The target is a plasmid stabilization system protein from Haliscomenobacter, or possibly one domain of it. The site combines a β-strand near the start of the chain with neighbouring helices, which offer hydrophobic side chains among charged ones.

Target sequence: MANSYQIVVTPRAEQKLEDIVFYVKENASEETAEKVRKGILETIKSLAKMPTAHPLVPEISTEQVVFRRIMKWSYRIIYTIKENELTVVVVEINHEKEDLEKLKGVIL

The binder is a nanobody, and it starts out as: QVQLQESGGGLVQAGGSLRLSCAASGGTFSTYAMAWFRQAPGKAREFAAGINWNGSSTDYEDSVKGRFTISRDNAKNTMYLQMNSLKPEDTAVYYCAASLINFPRGAYRASDFDYWGKGTQVTVSS

Folding the sequences together gives this model.
């Protein structure tokens, strides 16, 4: 039976989302920024079901913490799963071209 | 899909108190962040109070801090808003709302909420 997971966003991931939204607002429009924000959040909400269905991110995973990612447009949403708590923790939101190696030791 | 129903609104004298309830059905209540929004006549809907999935984090709009208390009882699938020291400015339709996403804190934006109740009227007379 598939479980429903709660979704928690870290302070870092929340800040990264706000930075993306601000950039889009300044470089396109407020309407476009809201669409981007909504699309990213809808994608995050989909992780409430079957969060293990998305690719691992071995570049930043450790023996202690396994990270996965889901994409929305050019944005990469990085998360881990606390199975004992049925919790998805979104730890990073960035552009697909950003260097994953720079995230080692920075995200939880 | 969760369905939300507010109750407990009514007419009250300034300085009085009311307790609003939001009953949830059709979903897993204990996984949602919950909030109360309110909409005064001729104004935009605004955030009043929010609470995360297990009640460990709450937030309030500045104008209601110290007067309103949000709480939840996950065993009863119900969220509450205790409103004390009511002012005529608190007159509004109060909506409960639910979101799958729990942010650490900060702004509760109406656009982030997926499920909404139909609202309950609170009228504070002077």
């Amino acid at each position: 039976m598939a479980n429903s997971y709660q979704i928690v966003v870290t302070p870092r991931a929340e800040q990264k989302l706000e930075d993306i939204v601000f950039y889009v607002k300044e470089n396109a429009s407020e309407e476009t920024a809201e669409k981007v924000r909504k699309g990213i959040l809808e994608t995050i909400k989909s992780l409430a079901k079957m969060p293990t269905a998305h690719p691992l991110v071995p570049e930043i995973s450790t023996e202690q913490v396994v990270f996965r990612r889901i994409m929305k447009w050019s944005y990469r949403i990085i998360y881990t799963i606390k199975e004992n708590e049925l919790t998805v923790v979104v730890v990073e939101i960035n552009h697909e071209k950003e260097d994953l190696e720079k995230l080692k030791g920075v995200i939880l | 899909q969760v369905q939300l129903q507010e109750s407990g609104g009514g007419l009250v004298q300034a300085g009085g108190s009311l307790r609003l309830s939001c009953a949830a059905s059709g979903g897993t209540f204990s996984t949602y962040a919950m909030a109360w929004f309110r909409q005064a006549p001729g104004k935009a809907r605004e955030f009043a109070a929010g609470i995360n999935w297990n009640g460990s984090s709450t937030d309030y709009e500045d104008s209601v801090k110290g007067r309103f208390t949000i709480s939840r009882d996950n065993a009863k699938n119900t969220m509450y808003l205790q409103m004390n020291s009511l002012k005529p400015e608190d007159t509004a339709v109060y909506y409960c709302a639910a979101s799958l996403i729990n942010f650490p804190r900060g702004a509760y934006r109406a656009s982030d909420f997926d499920y909404w109740g139909k609202g309950t009227q609170v009228t504070v007379s002077s």

Residues are numbered sequentially along each chain, without an antibody numbering scheme. All the structures and binding outcomes here are computed predictions, with no laboratory measurement behind them.

At the start, the binder's CDR3 loop makes most of the contacts. Its N102 hydrogen bonds to the backbone of the target's I7 and V9, while I101 and F103 lie against hydrophobic residues. Binder D112 and D114 form salt bridges with target R37 and K45. From the other loops, T31 in CDR1 and W53 in CDR2 rest on the target's Q6. Each round changes the binder, and the result is compared with the best design so far.

The first round tries F103Y/S111T, and the nanobody is predicted to bind more weakly. In CDR3, F103 lies against the target's V9, E14 and L17, whereas tyrosine keeps V9 and E14 but loses L17. Position 111 has no lasting target contact either way. A hydroxyl may be unwelcome in this largely hydrophobic spot, though the two changes cannot be separated. Both are dropped.

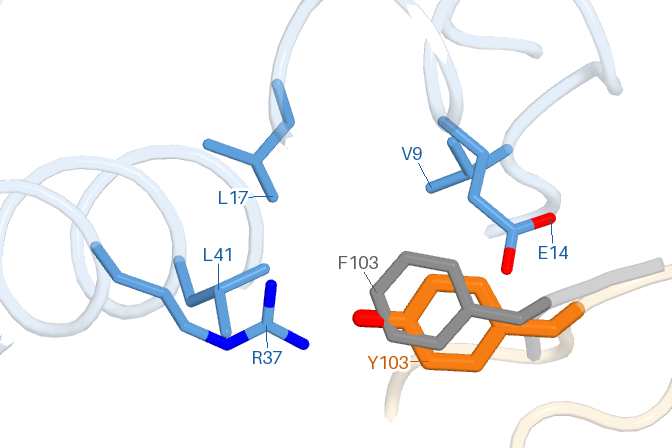
F103Y beside target V9, E14, L17, R37 and L41, with the old side chain gray, the new one orange and the target's residues blue. Only one of the repeated predictions is pictured each time, with dashes for its possible hydrogen bonds; the text counts only contacts that most of the models share.

N52R, in CDR2, leaves predicted affinity about where it was. The asparagine makes no regular contact with the target, and the longer arginine only grazes V8 and V9, neither of which can pair with its charge. Binder W53 picks up target V8 and F103 picks up L41, to no clear benefit. Asparagine stays.

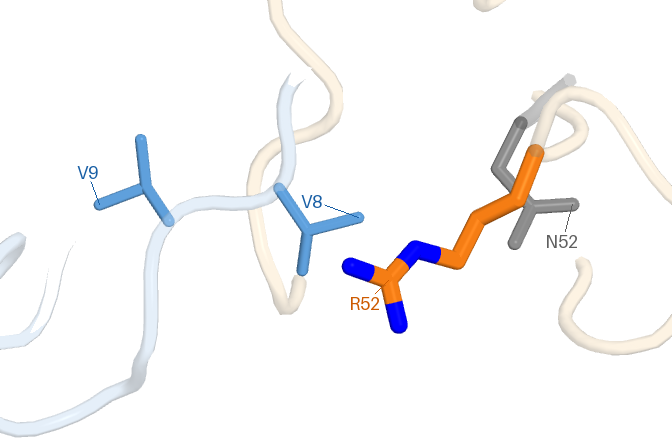
N52R with the target's V8 and V9.

With Y32L/W53Y, the modelled interaction gets stronger. Position 32 in CDR1 stays clear of the target as either residue, and tyrosine at 53 leans on the target's Q6 just as tryptophan did. The smaller ring may sit more comfortably against the strand, but the contacts do not show which change helps. This pair becomes the best design so far.

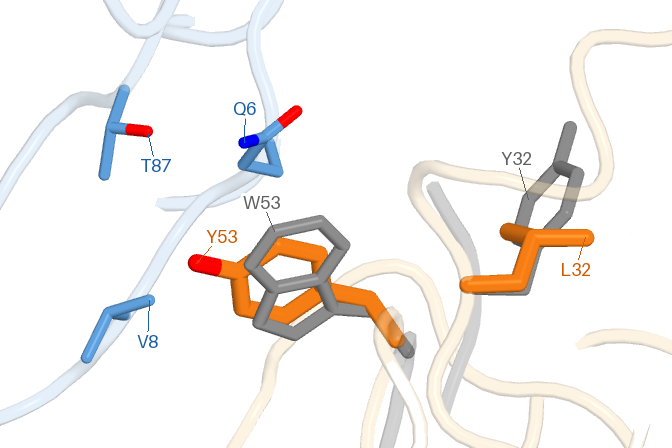
Y32L/W53Y, shown with target Q6, V8 and T87.

Next comes N102L/F103Y, and predicted affinity falls sharply. The variant has no reliable pose, so only the old contacts can be read. Binder N102 pairs its backbone with the target's I7 and V9, touches V8, and uses its side chain to hydrogen bond to the I7 backbone. F103 now lies on V9, E14 and L41. Leucine cannot make that side-chain hydrogen bond, a plausible cause of the loss, though the tyrosine may share the blame. Neither is kept.

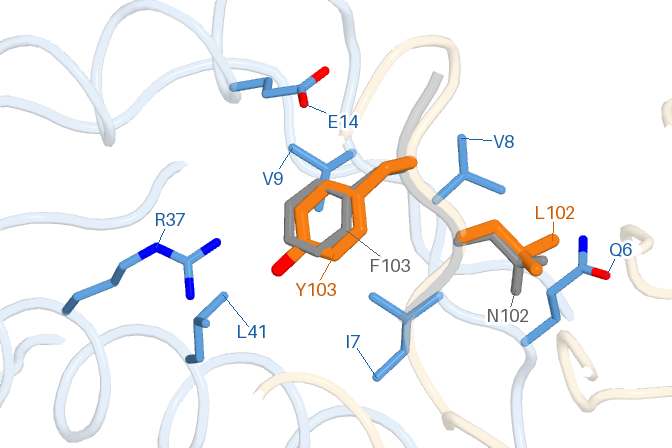
N102L/F103Y among target Q6, I7, V8, V9, E14, R37 and L41.

N52R is tried again, now alongside L32 and Y53, and makes no real difference to predicted binding. Where asparagine has no lasting contact, arginine just brushes the target's V8. Reaching the target without finding a partner seems to be worth little, and N52 remains.

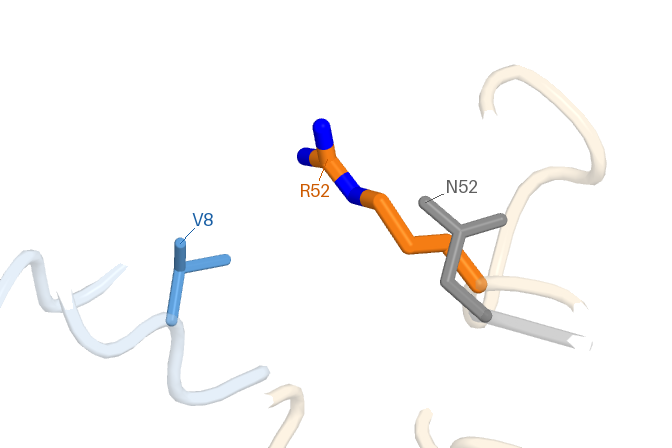
N52R next to the target's V8.

Y53W puts the tryptophan back and is predicted to destabilize the complex. Both rings rest on the target's Q6, and tryptophan even adds a hydrogen bond to it, so the contacts do not explain the loss. This round does isolate position 53: with L32 present, the predictions prefer tyrosine, which is retained.

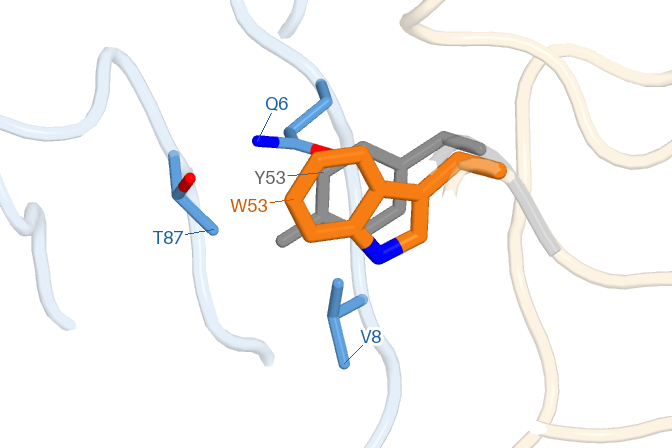
Y53W near target Q6, V8 and T87.

After R109H/D114Y, both in CDR3, the nanobody is predicted to bind far more weakly, and its position on the target becomes uncertain. In the best design so far, R109 forms a salt bridge with the target's E18 and lies against R37 despite their like charges. D114 forms a salt bridge with K45, close to the acidic E42. Histidine is shorter than arginine and mostly neutral, and tyrosine is uncharged, so both ion pairs are probably lost. The pair is discarded.

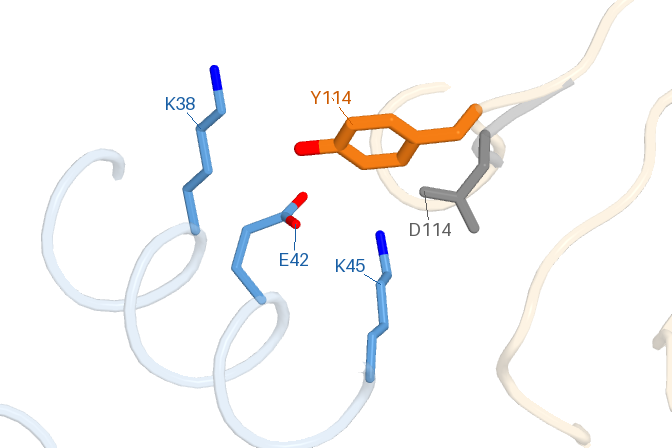
D114Y laid onto the earlier design's pose, with target K38, E42 and K45.

D114Y on its own also makes the modelled interaction much weaker, again with no dependable pose. This change is therefore enough for a large loss, which leaves the effect of R109H unknown. Aspartate both touches the target's K45 and offsets its charge, and that apparently outweighs any repulsion from E42. Tyrosine removes the charge and adds bulk, and either could matter. D114 stays.

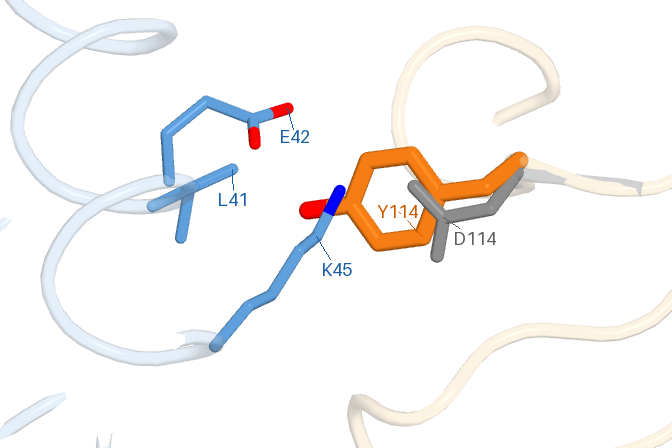
D114Y laid onto the earlier design's pose, with target L41, E42 and K45.

For T31Y, in CDR1, predicted affinity holds about level. Threonine touches the target's Q6, and the larger tyrosine covers Y5 as well. Elsewhere, binder F103 gains contact with L17 while R109 loses its salt bridge with E18. The gains and losses may cancel, and the change is not adopted.

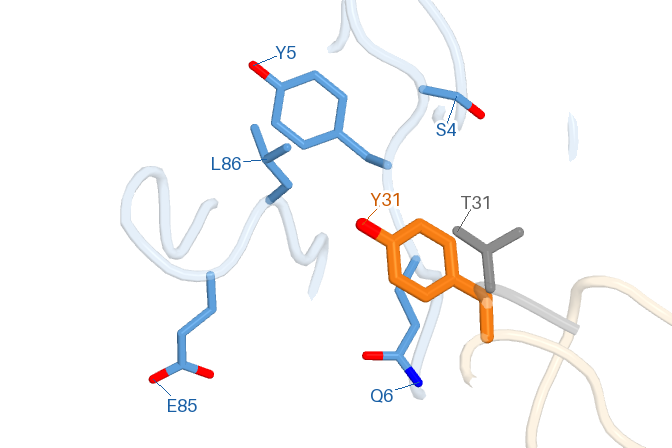
T31Y with target S4, Y5, Q6, E85 and L86.

L100F, in CDR3, is predicted to weaken binding. Leucine and phenylalanine both lie against the target's K45, whose long hydrocarbon stem can support a nonpolar neighbour. The ring finds no additional partner, and it may be too broad or rigid for this spot. Leucine is kept for the next round.

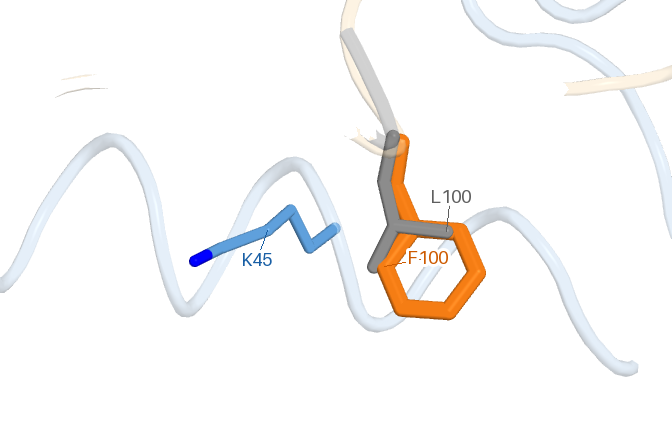
L100F against the target's K45.

Predicted affinity falls with T31M. Methionine keeps threonine's contact with the target's Q6 and extends to S4. Binder F103 gains L17, and D114 is no longer close to the like charge of E42. These shifts look harmless or even helpful, so they do not account for the result. T31 stays.

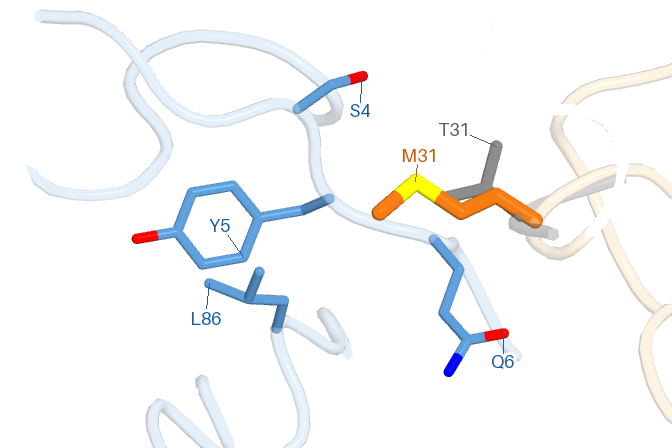
T31M with target S4, Y5, Q6 and L86.

T31V is likewise predicted to bind more weakly. Valine has nearly the shape of threonine, with a methyl in place of the hydroxyl, and it touches the same target residue, Q6. Threonine and tyrosine both carry a hydroxyl, while methionine and valine do not. That suggests a preference for some polarity here, although no specific hydrogen bond appears. Threonine is retained.

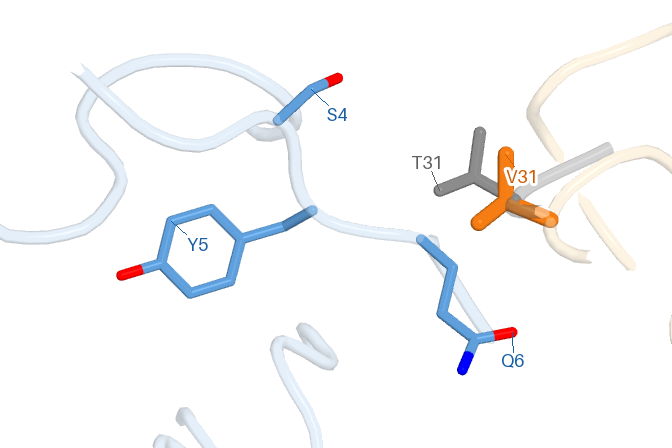
T31V beside target S4, Y5 and Q6.

S111E, in CDR3, is predicted to stabilize the complex. Neither serine nor glutamate makes a sustained target contact, but binder I101 now also reaches the target's V9. The effect may be indirect, through the shape of the loop or its overall charge. E111 is carried forward in the best design so far.

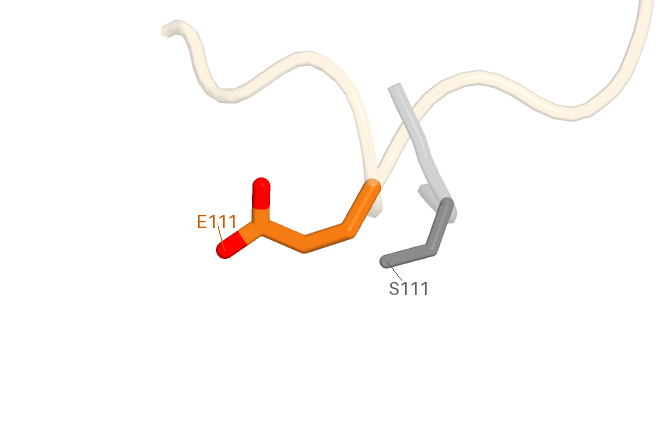
S111E, with no target residue close enough to be drawn.

With P104D, predicted affinity drops steeply. This CDR3 proline sits against the target's V9, P11 and E14, and aspartate keeps only P11. Binder R109 gains a salt bridge with target E34, but E111 also comes near that like charge. Aspartate probably costs both the nonpolar contact and the stiffness of proline's ring, while bringing a negative charge toward E14. Proline stays.

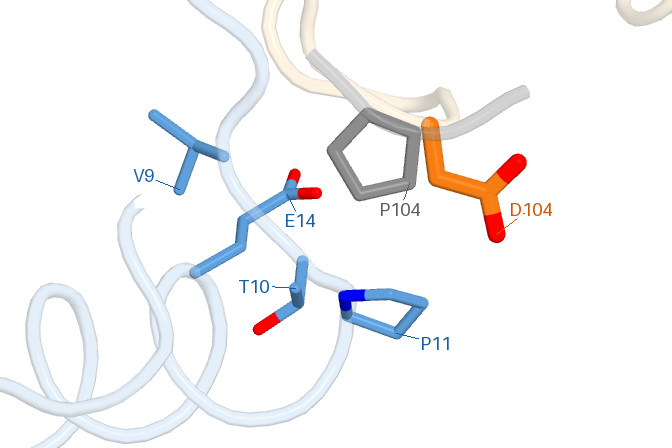
P104D with target V9, T10, P11 and E14.

The modelled interaction gets weaker with T28L, in CDR1. Threonine has no regular target contact, and leucine only skims the target's S4. A hydrophobic side chain left mostly in water may be a poor trade, though so faint a contact says little about the cause. The change is dropped.

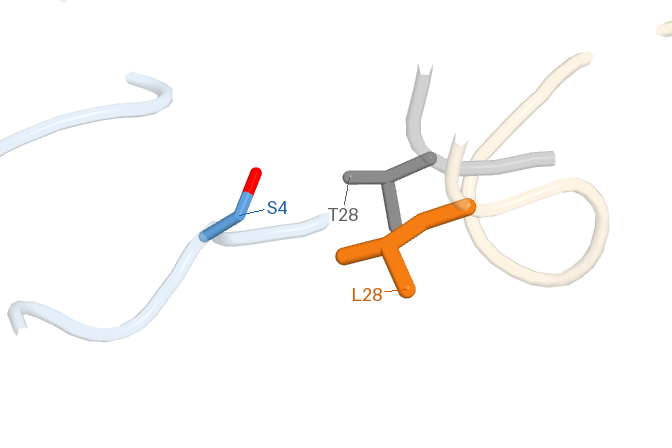
T28L near the target's S4.

L100M is predicted to bind more tightly. Methionine rests on the target's K45, as leucine and phenylalanine did, so the choice of partner does not distinguish them. Its unbranched, flexible chain may follow the lysine's stem more closely than a branched chain or a ring can. M100 joins the best design so far.

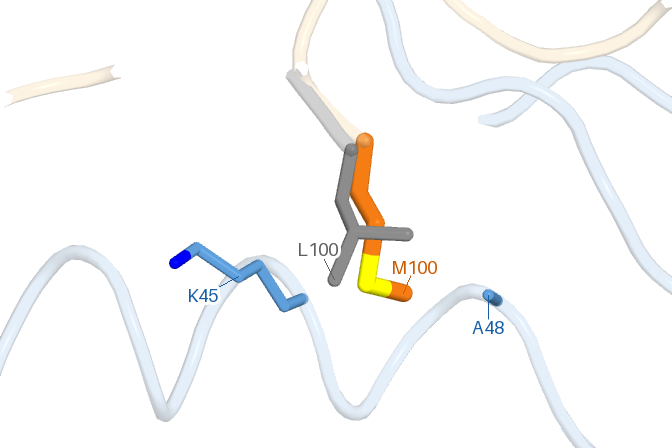
L100M with target K45 and A48.

Y53W/A107L is predicted to destabilize the complex severely. Position 53 still touches the target's Q6. In CDR3, A107 lies against E14, and leucine loses that contact. Binder P104 gains T10, but I101 loses V9 and F103 loses L41, as though the bulkier residue had nudged the loop off its hydrophobic footing. Y53W was already unfavorable alone, so the loss cannot be assigned wholly to A107L. Neither is kept.

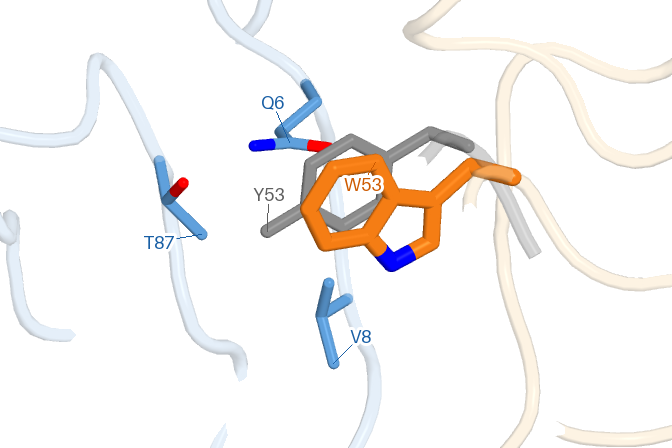
Y53W with target Q6, V8 and T87.

D112N, in CDR3, lowers predicted affinity. Aspartate forms a salt bridge with the target's R37, while asparagine, similar in size but neutral, only brushes R37 and L41. Binder E111 comes into contact with R37 and R109 loses its contact there. The close match in shape points to the missing charge as the cause, and D112 remains.

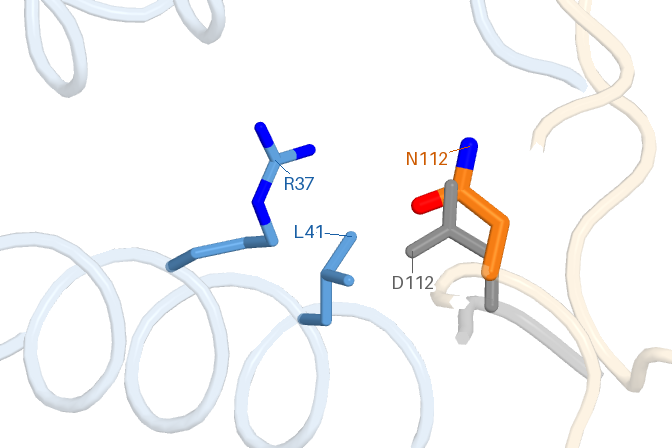
D112N beside target R37 and L41.

The best design overall carries Y32L/W53Y/L100M/S111E. It is predicted to bind far more tightly than the starting nanobody, and its interface is modelled with confidence.

Final sequence: QVQLQESGGGLVQAGGSLRLSCAASGGTFSTLAMAWFRQAPGKAREFAAGINYNGSSTDYEDSVKGRFTISRDNAKNTMYLQMNSLKPEDTAVYYCAASMINFPRGAYRAEDFDYWGKGTQVTVSS

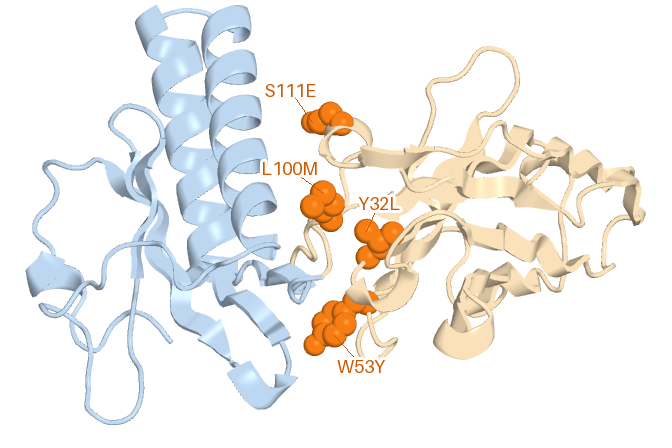
The whole final complex, with the target pale blue, the binder pale orange and the side chains that differ from the start as orange spheres.

For this target, the predictions favor a CDR3 that pairs with the exposed strand and covers the hydrophobic patch beside it. Binder N102 supplies the hydrogen bonds to target I7 and V9. I101 covers V9, L41, I44 and K45, F103 covers V9 and L41, and P104 fits against V9, P11 and E14, with the small A107 also on E14. Around this core they favor complementary charges: binder D112 for target R37 and D114 for K45. R109 pairs with E18, though its contribution is never isolated.

At the edges, the preferred binder residues are a flexible methionine at 100 against K45, and tyrosine at 53 and threonine or tyrosine at 31 against Q6. Glutamate at 111 helps without a direct contact, and L32 comes along with no separate evidence of benefit.

The predictions argue against removing the negative charge at 112 or 114, placing an acid at 104, enlarging the ring at 53, putting phenylalanine at 100, or using nonpolar residues at 28 and 31. Changes at 102, 103 and 107 also call for caution, although they are tested only in pairs. Simply reaching more of the target's surface brings no reliable predicted gain.